Mutating a nanobody against a bacterial DUF1844 protein

The target is a bacterial DUF1844 domain-containing protein: MLASAEEVGVSARPEISFNALVVSLATSAAVHLGDVVDSSSGKRQSPNIEAAGHMLDLLVVLADKTKGNLTPGEEVFLTRVLKELRMRYAEACNSGGSATP

The starting nanobody, numbered sequentially along its chain, is: QVQLVESGGALVQPGGSLRLSCAASGFDFDIALFRWYRQAPGKEREWVAGMLAVLGLTSYEDSVKGRFTISRDDARNTVYLQMNSLKPEDTAVYYCNVVSGGQYWGQGTQVTVSS

Computed backbone of the complex, before any changes:
Amino acid sequence: MLASAEEVGVSARPEISFNALVVSLATSAAVHLGDVVDSSSGKRQSPNIEAAGHMLDLLVVLADKTKGNLTPGEEVFLTRVLKELRMRYAEACNSGGSATP
Amino acid sequence: QVQLVESGGALVQPGGSLRLSCAASGFDFDIALFRWYRQAPGKEREWVAGMLAVLGLTSYEDSVKGRFTISRDDARNTVYLQMNSLKPEDTAVYYCNVVSGGQYWGQGTQVTVSS
């Protein structure tokens, strides 16, 4: 969800947590993988492997740049999110170029 | 070995409700993509709902939004599909599907919506 940055300067808004940032990026990856319905179209999209991989790369950069600076709960969550999305990305790559199972 | 066993399919009248269950074993239940598919006679199998275990994200095919809810019970390793306001066009064999290191399918459970 990218809308929060555009509302700076209005009365108090809920703070964005680190996990909310992770969810925002991960949701975009999941949409590109075809795992979650794109809210704009209302339909599950065909996988866009390149775009999904790009979103995964962003999460990896985030993990690298925050190393040593996360609470234990934040670190566990990010690790589990990456593990799930990598599993999905690998499955999507294996399926994307082959005939129906 | 992975096993997925669906249950809960029945004959119901239009407007009725059913809850389908998918008892799952043989994989890491905590890191998976769970899905429900359905196949009506003479039609291709279609995606109905999905849930990413870690992210907790759910999504639904447009025709079932607001009527169907996917959920899970971690203690019982079971995924559910709550189906409300059932319509004749929901008649199909419903399949549990999971992606976790591979893709796996259950045997299916028959749902029939008819007066």

All structures and effects on binding described here are computed predictions, not measurements.

1. L55A shortens a binder CDR2 leucine that rests against target Ala26 and Val81 and hydrogen-bonds through its backbone to Glu84. The mutation is predicted to be strongly deleterious. No reliable pose emerges, probably because a methyl group cannot fill this hydrophobic patch between helices.

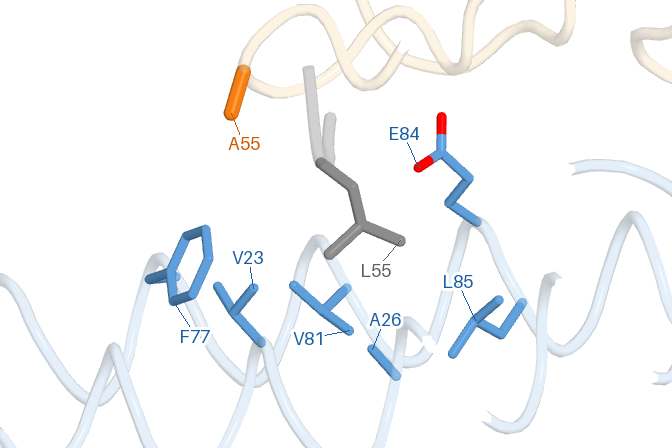
L55A is overlaid on the earlier pose near Ala26, Val81 and Glu84, with the old side chain gray, the new one orange and target residues blue. Here and below, any dashes link polar atoms that lie close in one sampled model; the text goes by what most predictions agree on, which may be fewer bonds.

2. I31S puts a small polar residue in CDR1, where isoleucine lies against target Lys83 and Glu84. This is computed to be highly unfavorable. The nanobody's placement becomes uncertain, suggesting that the carbon stems of those charged residues offer useful nonpolar packing.

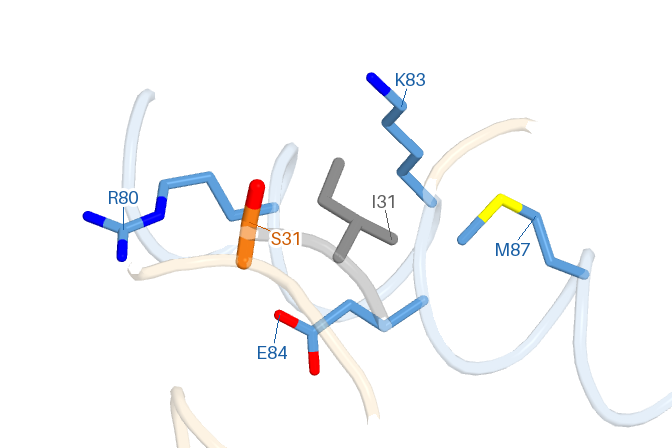
I31S is shown with target Arg80, Lys83, Glu84 and Met87.

3. Q103N shortens a CDR3 glutamine that has no consistent target contact. The candidate is superior by the score and becomes the current lead. Asn103 hydrogen-bonds to target Glu91, perhaps because the shorter, less flexible side chain holds its amide in place.

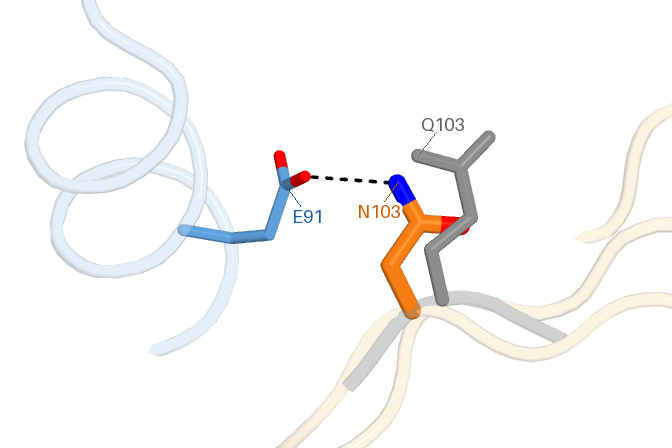
Q103N is shown with target Glu91.

4. V99R replaces a CDR3 valine lying against target Glu91. The prediction is strongly deleterious, and the binding geometry is unresolved. Although arginine could pair with glutamate, its bulk and the nearby positive charge of target Arg88 may work against it.

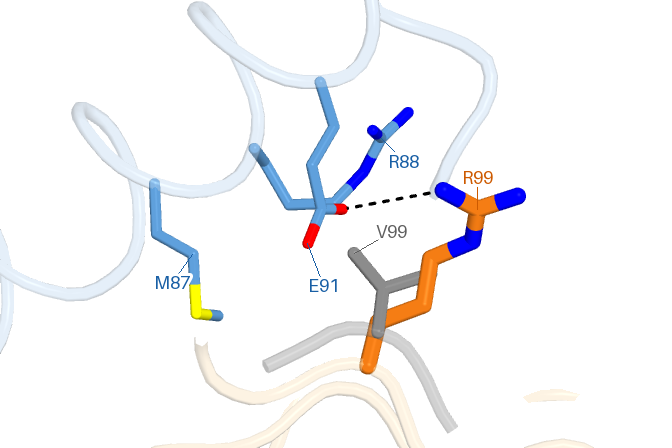
V99R appears beside target Met87, Arg88 and Glu91.

5. L33T changes a CDR1 leucine that touches target Asp35 and Arg88. It is computed to be unfavorable. Thr33 keeps only the Arg88 contact. Binder Arg35 gains a salt bridge to target Asp35, and binder Tyr37 a hydrogen bond to target Arg44, but these apparently do not offset the lost contact.

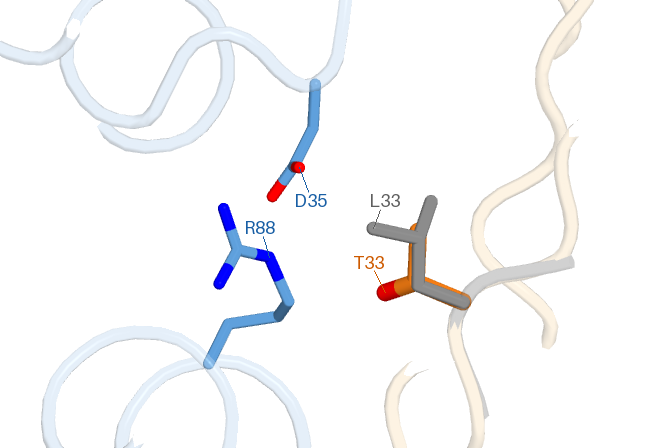
L33T is shown with target Asp35 and Arg88.

6. I31V removes one carbon from the isoleucine beside target Lys83 and Glu84. By the score, the candidate is far inferior. Val31 retains both contacts and binder Asp28 gains a salt bridge to Lys83, while binder Ser59 loses its hydrogen bond to the target Val37 backbone. A subtle shift in docking may be responsible.

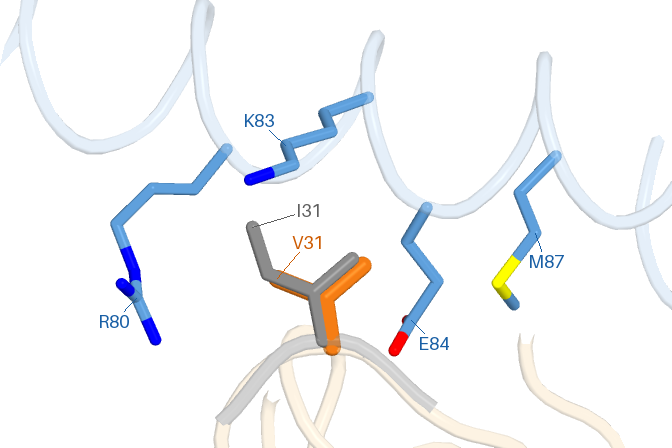
I31V appears among target Arg80, Lys83, Glu84 and Met87.

7. L55F substitutes an aromatic ring for the leucine contacting target Ala26, Val81 and Glu84. This is computed to be very unfavorable. No dependable pose is found, so the rigid ring may fit poorly in the loop as it stands.

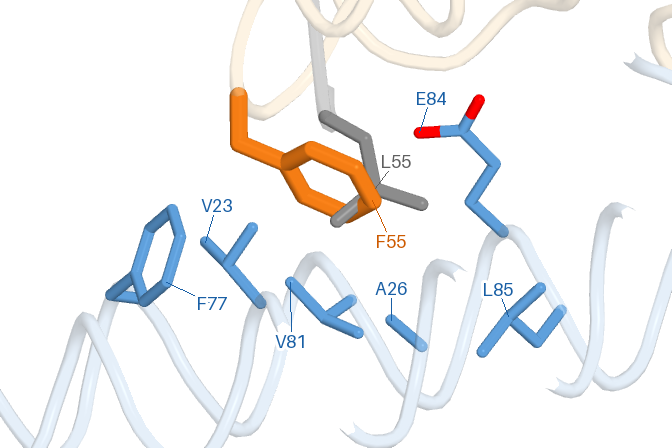
L55F is shown near target Val23, Ala26, Phe77 and Val81.

8. G101S adds a side chain to a CDR3 glycine that grazes target Met87. The mutation is predicted to be neutral and is not kept. Ser101 finds no steady partner, which probably explains why so little changes.

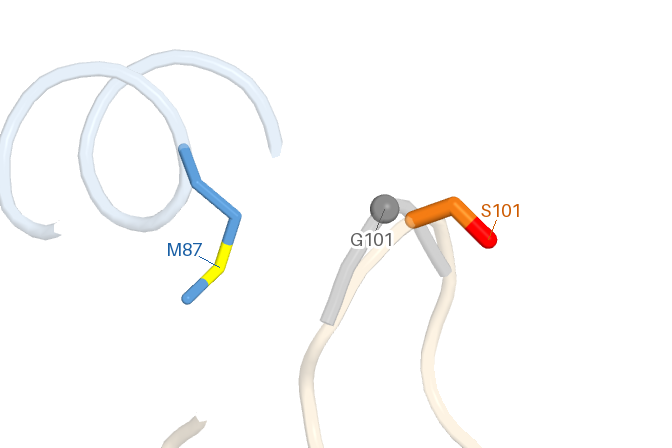
G101S is shown with target Met87.

9. L33S places serine where the CDR1 leucine meets target Asp35 and Arg88. The candidate is level by the score, and the current lead stands. Ser33 keeps the Arg88 contact and hydrogen-bonds to Asp35, which also gains a salt bridge from binder Arg35. Unlike threonine, serine seems to replace the lost packing with a direct polar bond.

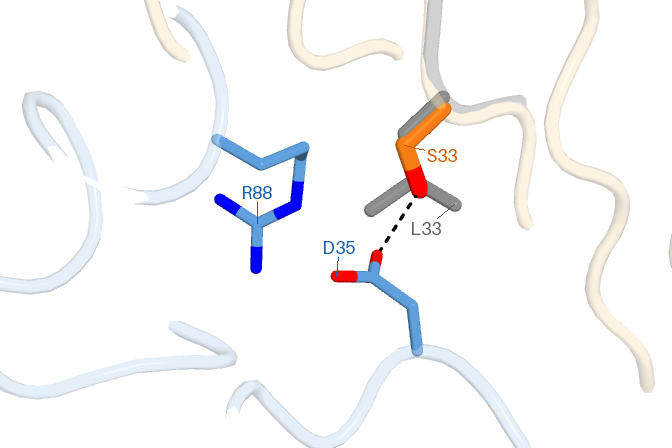
L33S appears beside target Asp35 and Arg88.

10. V54A trims a CDR2 valine touching target Arg80, Val81 and Glu84. Predicted to be beneficial, it joins Q103N in the current lead. Ala54 gives up Val81 but keeps the other contacts, including its backbone hydrogen bond to Glu84. Binder Ile31 now reaches target Arg80, the binder Ala32 backbone bonds to Glu84, and binder Tyr37 meets target Pro101. Less bulk may let the loops settle closer.

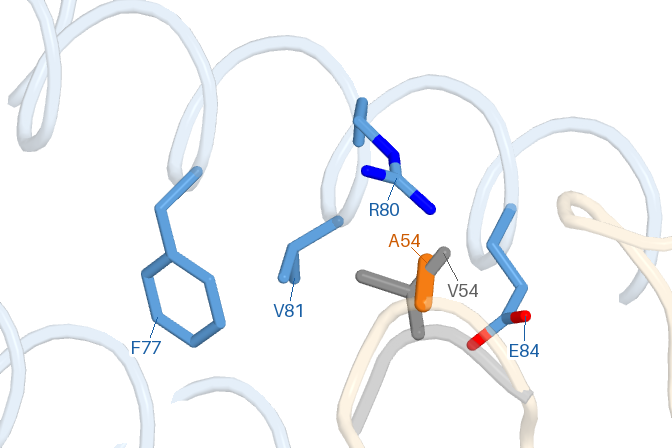
V54A is shown with target Phe77, Arg80, Val81 and Glu84.

11. A54R puts a long, charged side chain in place of that alanine, next to target Arg80 and Glu84. The result is computed to be strongly unfavorable. The nanobody has no clear placement, plausibly through crowding and repulsion from Arg80.

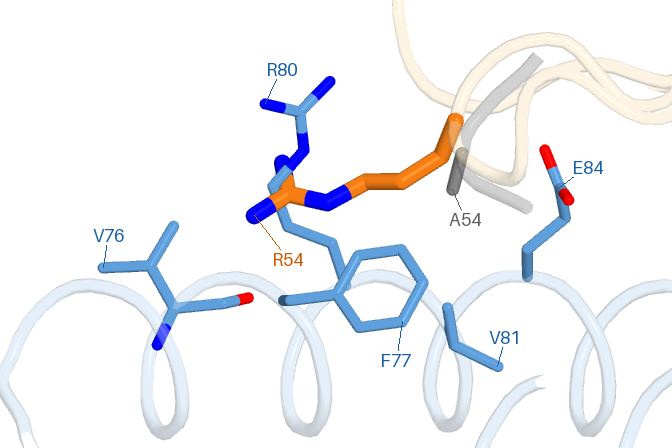
A54R is overlaid on the earlier pose near target Phe77, Arg80 and Glu84.

12. I31V, L33T and V99R are combined. On the target, their original residues touch Arg80, Lys83 and Glu84; Asp35 and Arg88; and Arg88 and Glu91, respectively. The candidate is inferior by the score. Val31 keeps its partners, Thr33 loses Asp35, and Arg99 hydrogen-bonds to target Thr100 while lying against the like-charged Arg88. Binder Asp28 and Arg35 gain salt bridges, but binder Ala32 loses its bond to Glu84. The contacts do not clearly explain why the setback is milder than for I31V or V99R alone on the earlier lead.

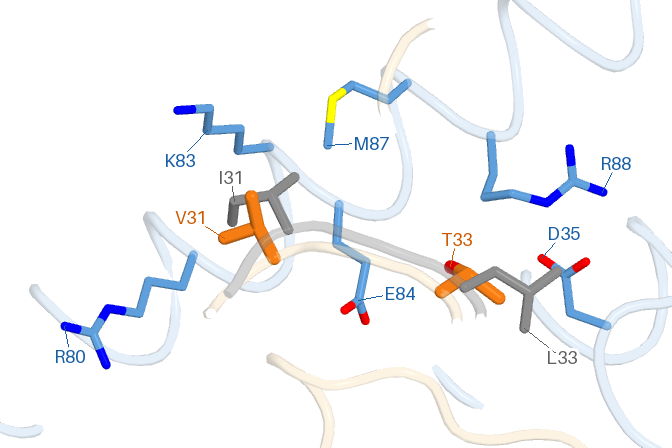
I31V and L33T appear with target Asp35, Lys83, Glu84 and Arg88.

13. A53M, L55F and S100D come together. In CDR2, Ala53 and Leu55 bond through their backbones to target Glu84, and Leu55 also contacts Val23, Ala26 and Val81; in CDR3, Ser100 skims target Met87. The combination is computed to be favorable, and all three enter the current lead. Phe55 keeps the hydrophobic contacts and adds target Phe77 but loses the Glu84 bond, while Met53 and Asp100 preserve their predecessors' contacts. Since L55F alone fared badly, Ala54 or Met53 may help accommodate the ring, but no single mutation can be credited.

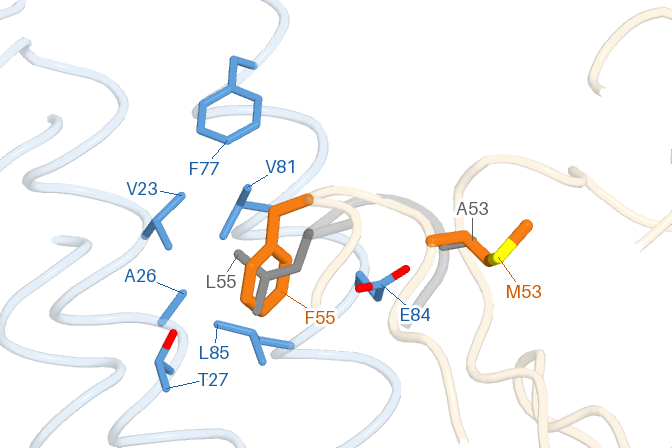
L55F and A53M are shown near target Val23, Ala26, Phe77, Val81 and Glu84.

14. L52V shortens a CDR2 leucine resting on target Glu84. It is predicted to be severely deleterious, with no trustworthy pose. Valine may lack the reach, or its branching near the backbone may distort the loop.

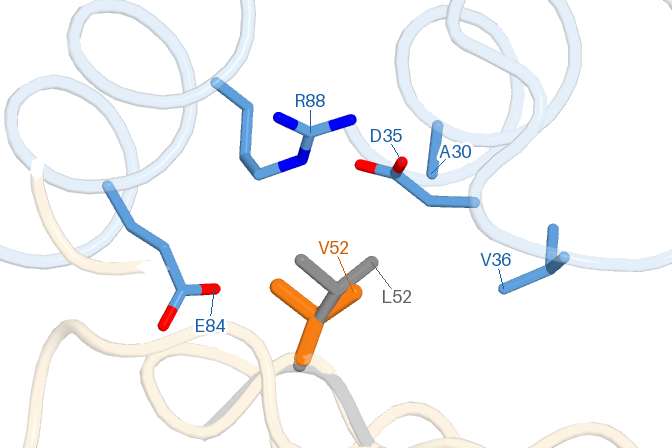
L52V is overlaid on the earlier pose near target Asp35, Glu84 and Arg88.

15. M53N exchanges the CDR2 methionine whose backbone bonds to target Glu84. The candidate is far inferior by the score and cannot be placed reliably. A backbone contact does not explain this; since alanine and methionine are both tolerated, asparagine may favor a different loop shape.

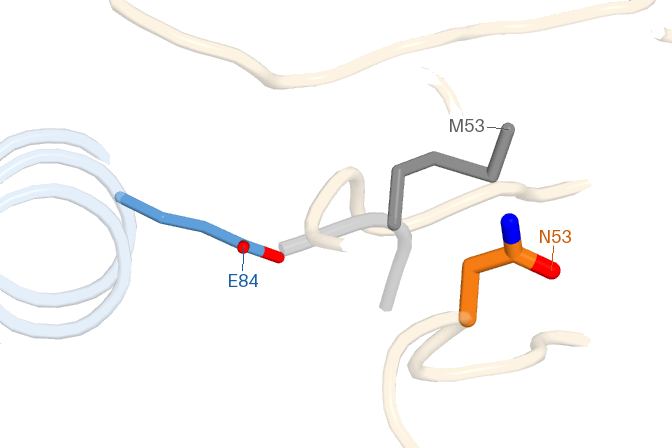
M53N is shown with target Glu84.

16. D30L, L57Q and S59A span CDR1 and CDR2. Asp30 brushes target Arg80 and Glu84, Leu57 lies on target Thr27 and Val36, and Ser59 touches Val36 and bonds to the Val37 backbone. Together they are computed to be highly unfavorable, leaving no settled pose. Losing the leucine's packing or the serine's hydroxyl could matter, but the effects cannot be separated.

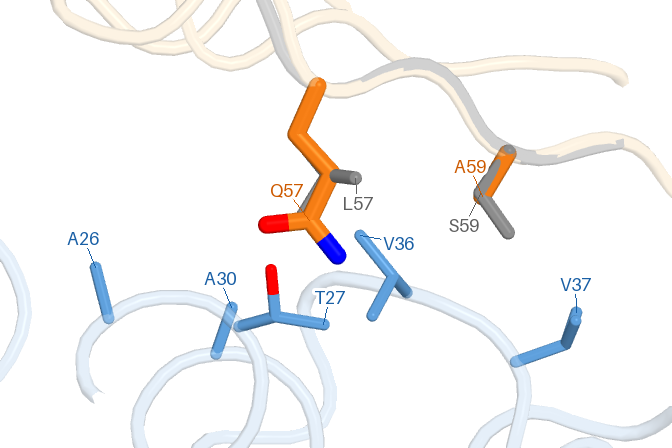
L57Q and S59A are overlaid on the earlier pose near target Thr27, Val36 and Val37.

17. L57T alters only the leucine against target Thr27 and Val36. This is predicted to be strongly deleterious. The docking becomes uncertain, probably because threonine is too short and polar to cover that surface.

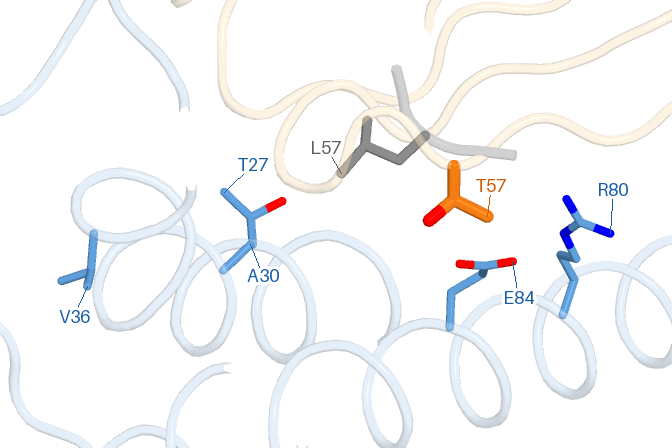
L57T appears near target Thr27, Ala30 and Val36.

18. G101W installs a large ring at the CDR3 glycine that lightly touches target Met87. By the score, it is greatly inferior to the current lead. Trp101 lies against target Met87 and Ala90, but binder Ile31 loses target Arg80. As serine was tolerated earlier, the likely problem is bulk displacing the nanobody.

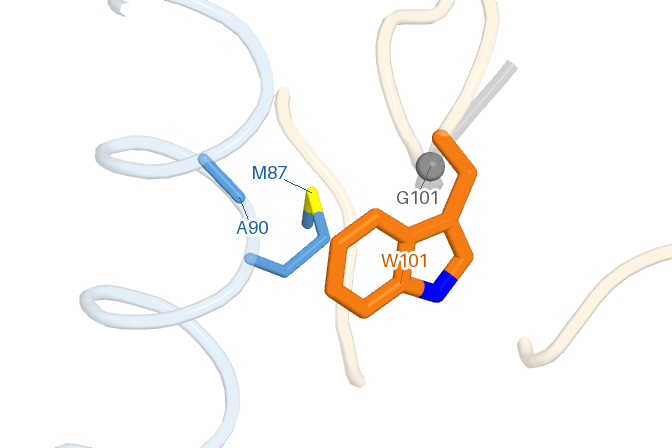
G101W is shown with target Met87 and Ala90.

The best design is candidate 13, which carries A53M, V54A, L55F, S100D and Q103N. Its interface is confidently predicted, and it is far superior to the start by the score.

Its sequence is: QVQLVESGGALVQPGGSLRLSCAASGFDFDIALFRWYRQAPGKEREWVAGMLMAFGLTSYEDSVKGRFTISRDDARNTVYLQMNSLKPEDTAVYYCNVVDGGNYWGQGTQVTVSS

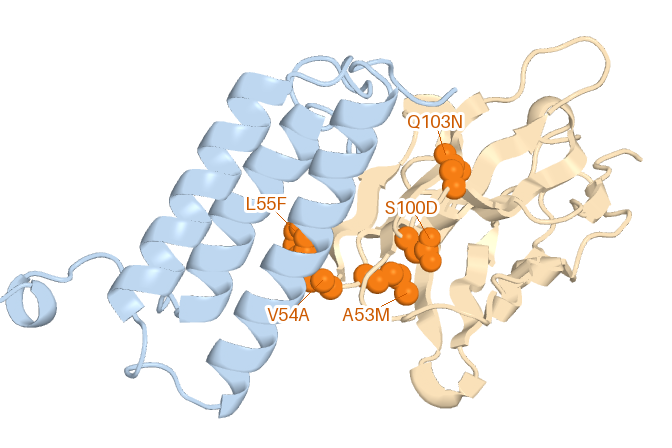
The final complex shows the target in pale blue and the binder in pale orange, with side chains that differ from the start as orange spheres.

The predictions favor a binder that surrounds target Glu84 with backbone hydrogen bonds, here from Ala32, Met53 and Ala54, flanked by the nonpolar side chains of Ile31 and Leu52. Binder position 54 does best small, and position 53 accepts alanine or methionine. Position 55 needs a substantial hydrophobic side chain for the patch around target Val23, Ala26 and Val81: leucine, or phenylalanine in the company of the other final mutations. Binder Leu57 and Ser59 hold the region around target Val36. Position 33 suits leucine or serine, both of which engage target Asp35, while binder Val99 and Asn103 are favored near target Glu91.

The predictions argue against shortening binder residues 31, 52, 55 or 57, and against threonine at 33, asparagine at 53, arginine at 54 or 99, and tryptophan at 101. Extra salt bridges or packing at the edge do not appear to compensate for disturbing the close fit of CDR1 and CDR2.